The starting design was a nanobody of 117 residues, set against a stress responsive A/B barrel domain from Thorsellia. Both chains are numbered sequentially here, without an antibody numbering scheme.

The target: MIRHIVLFRLHEFADGFDKNTNIERVKAALLACKSLPGIEKFEVITAKDGLEATMDVLLDTVFTDKSALDAYQVAPIHQEAVELIGKVRSARECFDYEI

The starting nanobody: EVQLVESGGGLVQPGGSLRLSCAASGGISSSDDMGWFRQAPGKEREFVAAIKISDGTTAYADSVKGRFTISADNSKNTAYLQMNSLKPEDTAVYYCAKNSGRPEADWGQGTLVTVSS

Here is the predicted structure of the unmutated complex.
């Protein structure tokens, strides 16, 4: 299985919306991908008050194999999420590993 | 050098109005977002309003909806915040910001708005 972890930081405001609204827009767009085949885990986590977070959105996913991850990345619903995130993120970090 | 300079702050009574201006010496591009934030003493900076220059899409904090209006005049390289029905809770330093797509926004120095009887 492949674990795919992505962290995003968002601009204070972008695309005509404030950061908190954009966090919810990004979360909704990512969660729309949860129904794609080959996904074992799909969690979207945002910062909690009182805990340290230098990034705004955590995507924590597990795919059955590399082929499922590759299919996810080219899926039209994922491309819609990528387009939105590209308008509003200020940083992206990614870490994939085999489990 | 790109600078944002706010003006129009001052002392006003509750229920009054002020118009803030933000002059962007580096200009305002159609790909920019312009925004207003505020910081009251002892509080964190909070979002007030934003405008997407390309299509005029706007957003407002719930605390100011229906009272404040953001606008921009690209020919004057200026963004505005019209503040109506002002309340003591609106007392803060108001900051203009520009998001041009770089990781860090550009920020002005701020203009003080005091709402007091």
């Amino acid at each position: 299985m492949i674990r795919h972890i992505v962290l995003f930081r968002l601009h204070e405001f972008a695309d005509g919306f404030d950061k908190n609204t954009n966090i919810e827009r990004v979360k909704a767009a990512l969660l729309a991908c949860k129904s794609l085949p080959g996904i074992e885990k799909f969690e979207v986590i945002t910062a909690k008050d009182g805990l340290e977070a230098t990034m705004d959105v955590l995507l924590d996913t597990v795919f059955t194999d590399k082929s499922a991850l590759d299919a996810y990345q080219v899926a039209p619903i994922h491309q819609e999420a990528v387009e939105l995130i590209g308008k509003v993120r200020s940083a992206r970090e990614c870490f994939d590993y085999e489990i | 050098e790109v600078q944002l300079v706010e003006s129009g702050g001052g002392l006003v009574q509750p229920g009054g109005s002020l118009r803030l201006s933000c002059a962007a010496s580096g200009g305002i591009s159609s790909s920019d977002d312009m925004g207003w934030f505020r910081q009251a003493p002892g509080k964190e900076r909070e979002f007030v309003a934003a405008i997407k220059i390309s299509d005029g899409t706007t957003a407002y904090a719930d605390s100011v909806k229906g009272r404040f209006t953001i606008s921009a005049d690209n020919s004057k390289n200026t963004a505005y915040l019209q503040m109506n029905s002002l309340k003591p809770e609106d007392t803060a330093v108001y900051y203009c910001a520009k998001n041009s797509g770089r990781p860090e926004a550009d920020w002005g120095q701020g203009t003080l708005v005091t709402v007091s009887s």

Every structure was computed, and every verdict on binding came from those models, with nothing measured.

The nanobody sat on a target loop running from H11 to D18. The target's F13 was surrounded by binder residues D33, F37, A50, A97 and N99. In CDR1, D33 also lay against target A14 and hydrogen bonded to the backbone of D15 and G16. In CDR3, N99 touched target H11 and bonded to the F13 backbone. K52 in CDR2 formed a salt bridge with target D15, while framework residues F37 and F47 rested on target E12 and D18, respectively.

Each mutant was built on the best design so far, which we called the reference, and compared with it.

## Mutant 1: G101S

If G101S went ahead, the reference was predicted to remain by far the better binder. G101 in CDR3 only grazed the target's H11, yet with serine there the complex could not be placed reliably. So slight a contact did not explain this. Glycine allows backbone angles that other residues resist, and CDR3 may have needed that freedom.

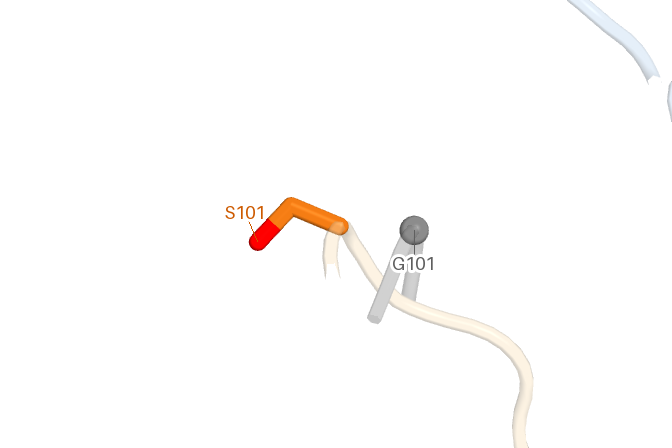
G101S, with the old side chain gray and the new one orange; target residues are blue in close-ups, but none is near enough to appear here. These views use one predicted model apiece and draw its polar contacts as dashes; the text counts only contacts that most of the models share.

## Mutant 2: A97V/P103A

Our calculations indicated that A97V/P103A strongly disfavored complex formation. Both positions were in CDR3, where A97 had lain against target F13 and P103 had brushed target H11 and S90. The mutant had no dependable binding mode. Valine might have crowded the phenyl ring, or losing proline might have loosened the loop, but the two effects could not be separated.

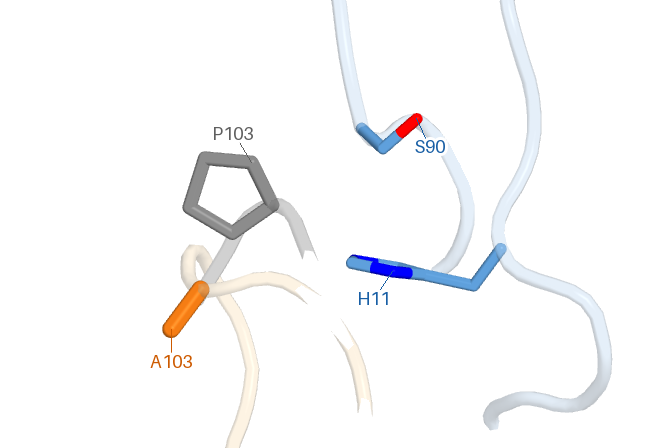
P103A laid onto the earlier design's pose, with target H11 and S90.

## Mutant 3: T57S

With T57S on the binder, predicted binding was flat against the reference. T57 in CDR2 had skimmed target D15, G16 and F17, and serine kept only a faint touch on G16. The threonine's methyl group apparently contributed little, and the reference stayed as it was.

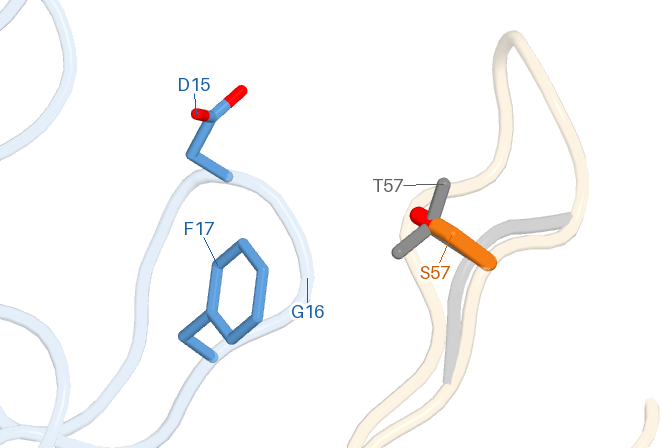
T57S beside target D15, G16 and F17.

## Mutant 4: A105E

The thing to know about A105E was that it strengthened the modelled interaction. The alanine in CDR3 had made no lasting contact. Glutamate reached target H11, E12 and F13, hydrogen bonding to H11 and to the backbone of E12. Its length and its two accepting oxygens seemed well suited to this end of the target loop, and the mutant became the reference.

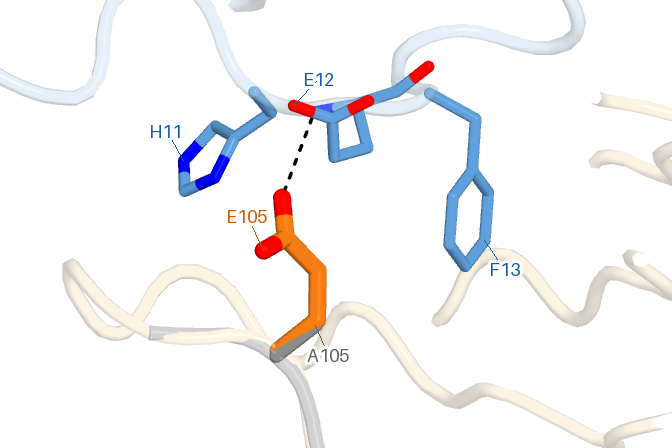
A105E with target H11, E12 and F13.

## Mutant 5: G101T

For the binder carrying G101T, predicted association was heavily disfavored relative to the reference. Threonine replaced the glycine near target H11 and, like serine, left no credible model of the complex. This supported the idea that the CDR3 backbone needed glycine here.

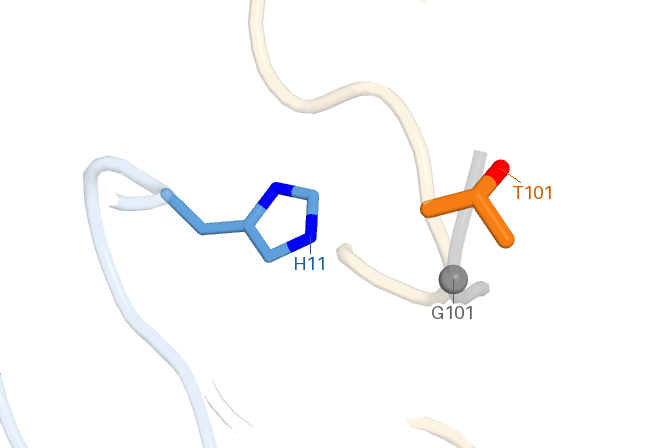
G101T near target H11.

## Mutant 6: E105N

If E105N went ahead, the reference would be much the better binder by our prediction. Asparagine kept the bond to the target's E12 backbone and the contact with F13, but lost H11 and the packing against E12. Over in CDR1, D33 also lost its bond to the target's G16 backbone. A shorter, uncharged side chain apparently could not span both H11 and E12.

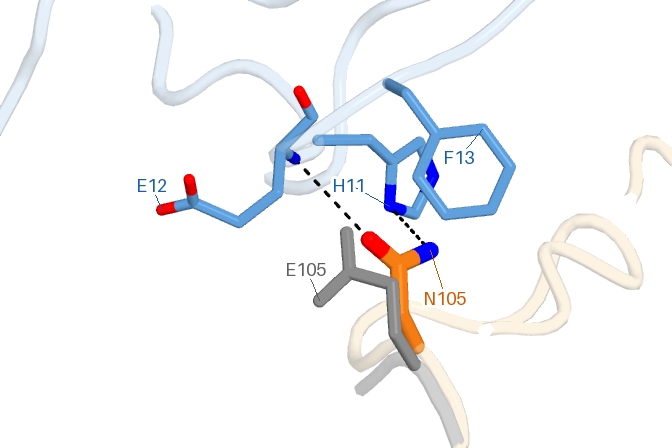
E105N with target H11, E12 and F13.

## Mutant 7: D33V/A59V

The calculations indicated that D33V/A59V greatly disfavored complex formation, and no convincing arrangement emerged. D33 had held the backbone of target D15 and G16, while A59 in CDR2 had rested on target F17. Valine's side chain cannot hydrogen bond, which made position 33 a plausible cause, although branching at 59 might also have contributed.

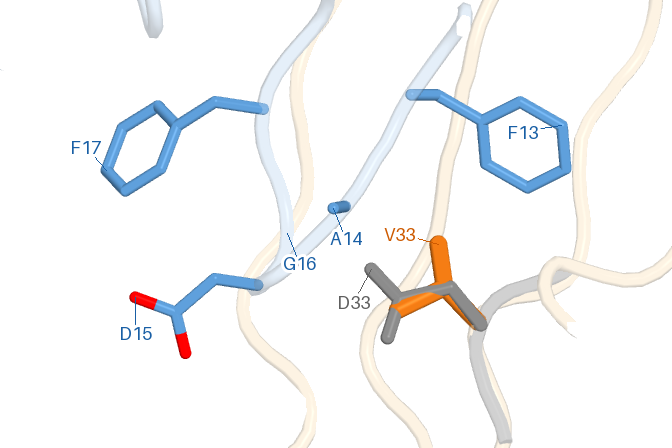
D33V laid onto the earlier design's pose, with target F13 through F17.

## Mutant 8: A50Y/T57Q

A50Y/T57Q on the binder sent predicted binding far below the reference. In CDR2, A50 had sat against target F13, and T57 had just reached G16. Neither new side chain could be placed at the interface with any certainty. Tyrosine may have been too large to fit beside F13, but glutamine could not be cleared of blame.

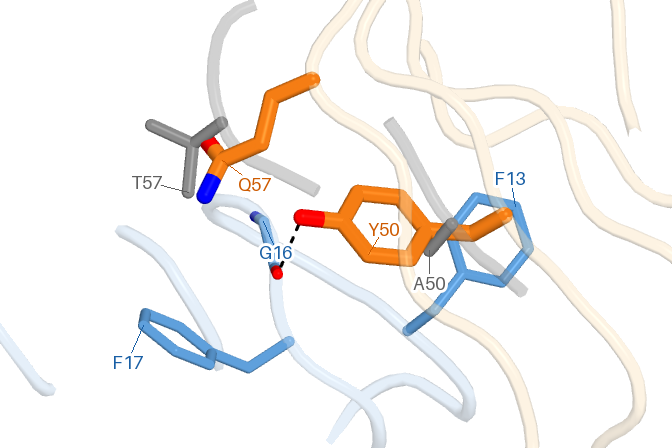
A50Y/T57Q with target F13, G16 and F17.

## Mutant 9: D33K/E105D

The point about D33K/E105D was that it severely weakened the computed interaction, leaving no trustworthy pose. Both substitutions altered residues that had bonded to the target backbone. Lysine at 33 replaced a short acceptor with a long, positive donor, and aspartate at 105 kept the charge but shortened the reach toward target H11 and E12. Either could have been responsible.

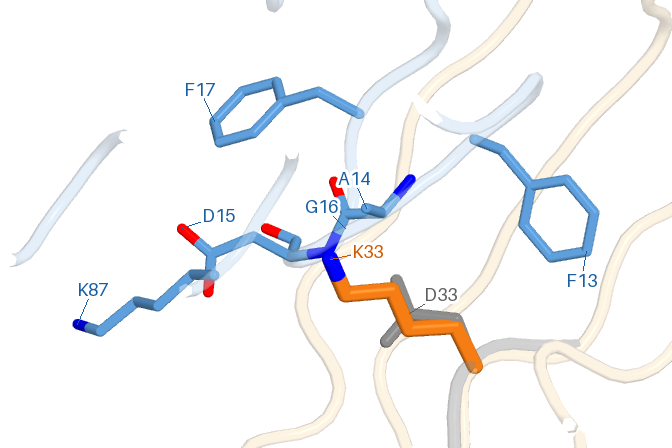
D33K laid onto the earlier design's pose, with target F13 through F17 and K87.

## Mutant 10: S30I

For the binder carrying S30I, predicted association was favored over the reference. Neither serine nor isoleucine at this CDR1 position held a persistent contact with the target, so the contacts offered no explanation. An indirect effect on the shape of CDR1 was one possibility. The mutant became the reference, now carrying S30I/A105E.

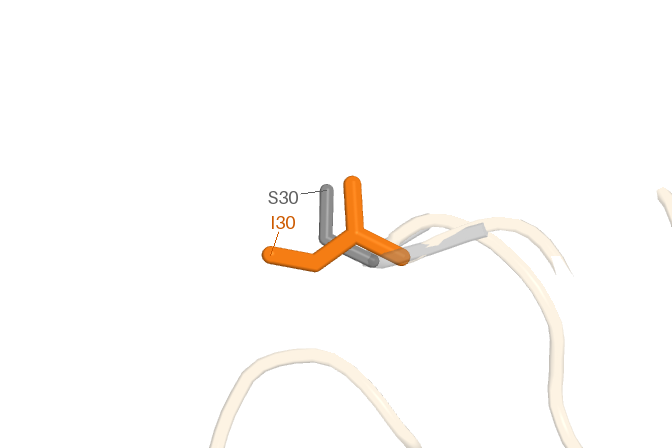
S30I, with no target residue near enough to be drawn.

## Mutant 11: A59N

If A59N went ahead, the reference was expected to be matched as a binder. In the current model, A59 only grazed target G16 and F17, whereas asparagine settled against F17. The closer contact brought no clear gain, and the substitution was not kept.

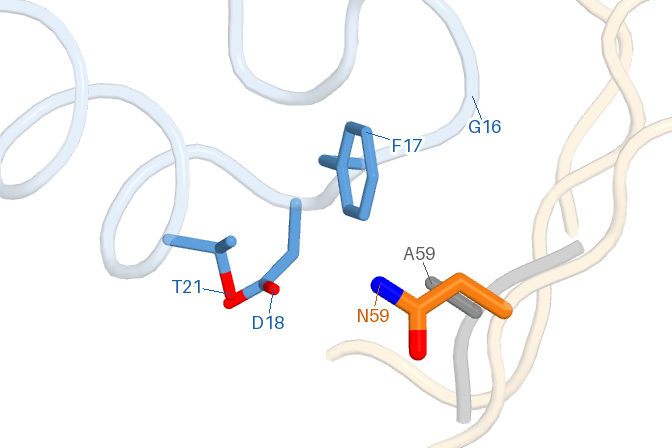
A59N with target G16, F17, D18 and T21.

## Mutant 12: D33W

Our calculations indicated that D33W alone strongly disfavored complex formation, with no reliable placement on the target. Aspartate had fitted against target F13 and A14 while bonding to the D15 and G16 backbone. Tryptophan offered much more bulk and no equivalent acceptor, so it probably disrupted both the fit and the bonds.

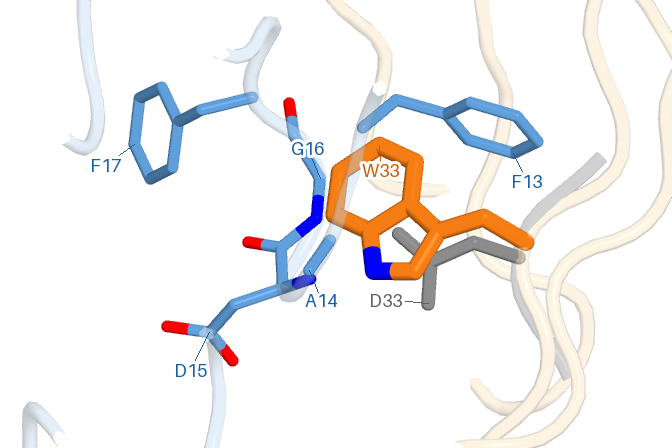
D33W laid onto the earlier design's pose, with target F13 through F17.

## Mutant 13: A50V/A59I

With A50V/A59I on the binder, predicted binding was sharply down against the reference. The two CDR2 alanines had faced the target loop, A50 against F13 and A59 at the edge of G16 and F17. With branched hydrophobic residues at both, the model found no settled pose. The pair may have overfilled this space, but this mutant could not show which residue mattered.

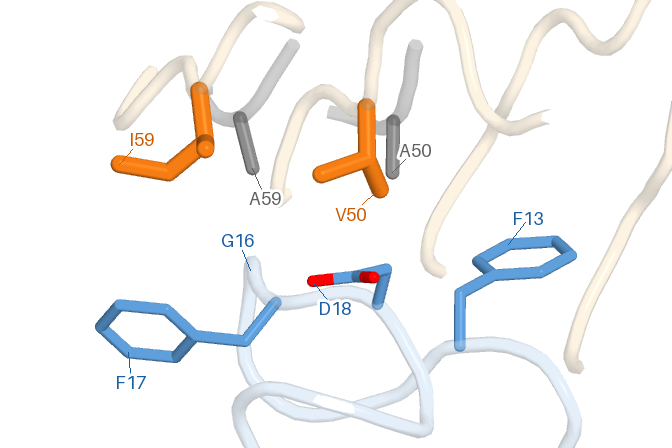
A50V/A59I with target F13, G16, F17 and D18.

## Mutant 14: A59N/N99W

What mattered about A59N/N99W was that it greatly weakened the modelled interaction, and the pose became unreliable. A59N had been neutral by itself, which pointed to N99W. The CDR3 asparagine had nestled against target H11 and F13 and bonded to the F13 backbone. A large indole was unlikely to reproduce that compact polar fit.

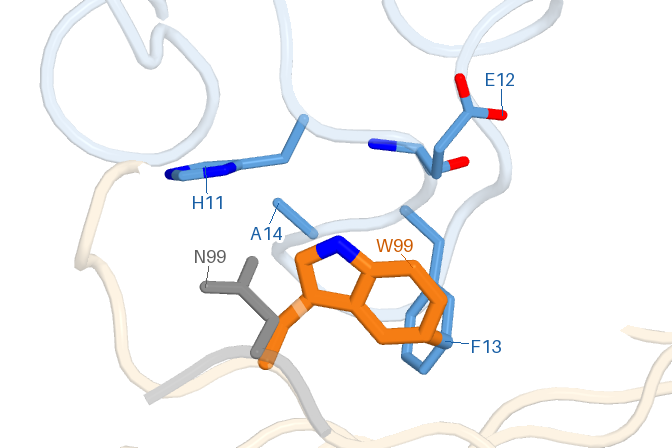
N99W with target H11, E12, F13 and A14.

## Mutant 15: A50M/T58Q

For the binder carrying A50M/T58Q, computed association was strongly disfavored relative to the reference. Methionine extended the contact at 50 from target F13 to G16 and F17, while glutamine lost the faint touch that T58 in CDR2 had on G16. Meanwhile D33 lost target A14 and its bond to the G16 backbone, and K52 no longer packed against target D15. The long methionine may have nudged the target loop away from these partners, although T58Q could have played a part.

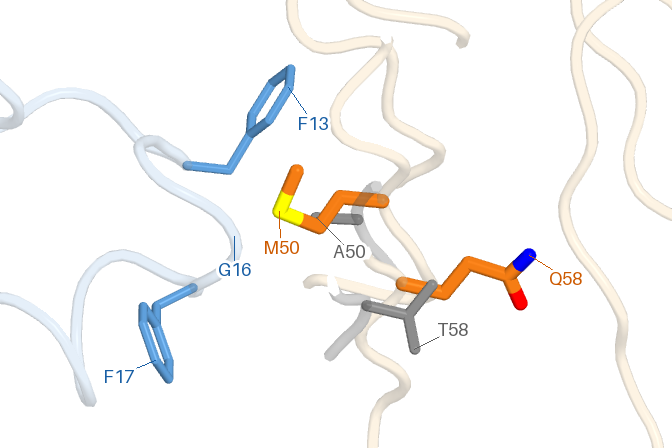
A50M/T58Q with target F13, G16 and F17.

## Mutant 16: D33P

If D33P went ahead, the reference was predicted to stay well in front, and the mutant gave no believable complex. Proline could not replace the aspartate's bonds to the backbone of target D15 and G16, and it might also have distorted CDR1. Like valine, lysine and tryptophan, it lacked a side-chain acceptor.

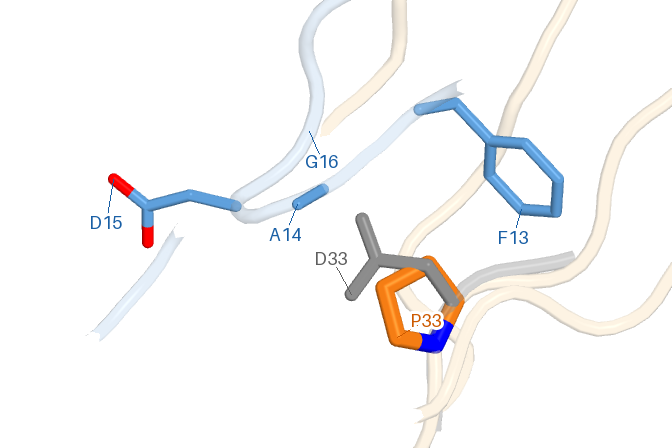
D33P laid onto the earlier design's pose, with target F13 through G16.

## Mutant 17: A50V/A59N

The calculations indicated that A50V/A59N favored complex formation, and it became the reference. Valine reached beyond target F13 to G16 and F17. Asparagine lay against F17 and now hydrogen bonded to the G16 backbone. Binder E105 also regained packing on target F13, which had lapsed in the preceding reference.

Since A59N alone had been neutral, the gain apparently required valine, either in its own right or by helping asparagine make that bond. The same valine had fared badly beside I59, which suggested that the partner at 59 mattered.

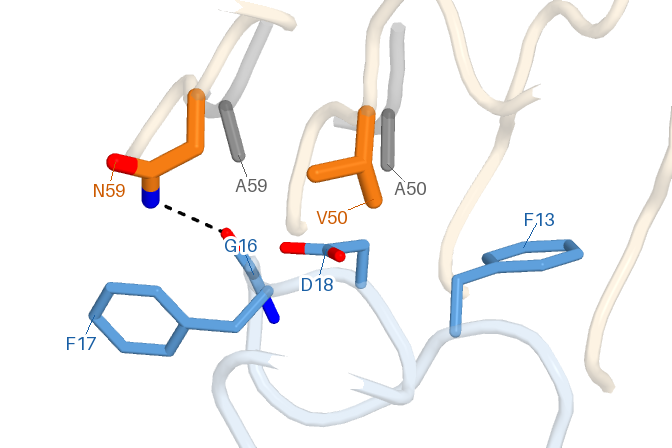
A50V/A59N with target F13, G16, F17 and D18.

## The resulting design

The best design carried S30I/A50V/A59N/A105E. It was predicted to bind far better than the starting nanobody, with a confidently modelled interface that also included framework W107 against target E12.

Its sequence: EVQLVESGGGLVQPGGSLRLSCAASGGISISDDMGWFRQAPGKEREFVAVIKISDGTTNYADSVKGRFTISADNSKNTAYLQMNSLKPEDTAVYYCAKNSGRPEEDWGQGTLVTVSS

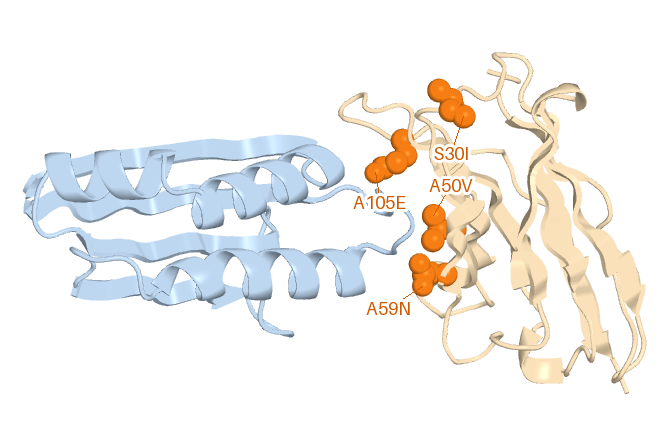
The whole final complex, with the target pale blue, the binder pale orange and the side chains that differ from the start as orange spheres.

## What this target wanted

The predictions favored a binder that enclosed the target's F13 and hydrogen bonded along the surrounding backbone. On the binder, F37, A97 and V50 supplied the hydrophobic packing. The polar work fell to aspartate at 33 for the target's D15 and G16, asparagine at 99 for F13, asparagine at 59 for G16, and the longer glutamate at 105 for H11 and E12. K52 paired with target D15 and F47 covered D18, although those two positions, like F37, were never varied. Isoleucine was preferred to serine at 30 for reasons the contacts did not reveal.

The predictions argued against replacing D33 or G101, shortening E105, or putting a bulky residue at 99. Tyrosine or methionine at 50 and branched hydrophobic residues at 59 also looked unpromising, though each was seen only alongside another substitution. Overall, the models favored modest added bulk near the target's F13 and F17, provided the hydrogen bonds to its backbone stayed intact.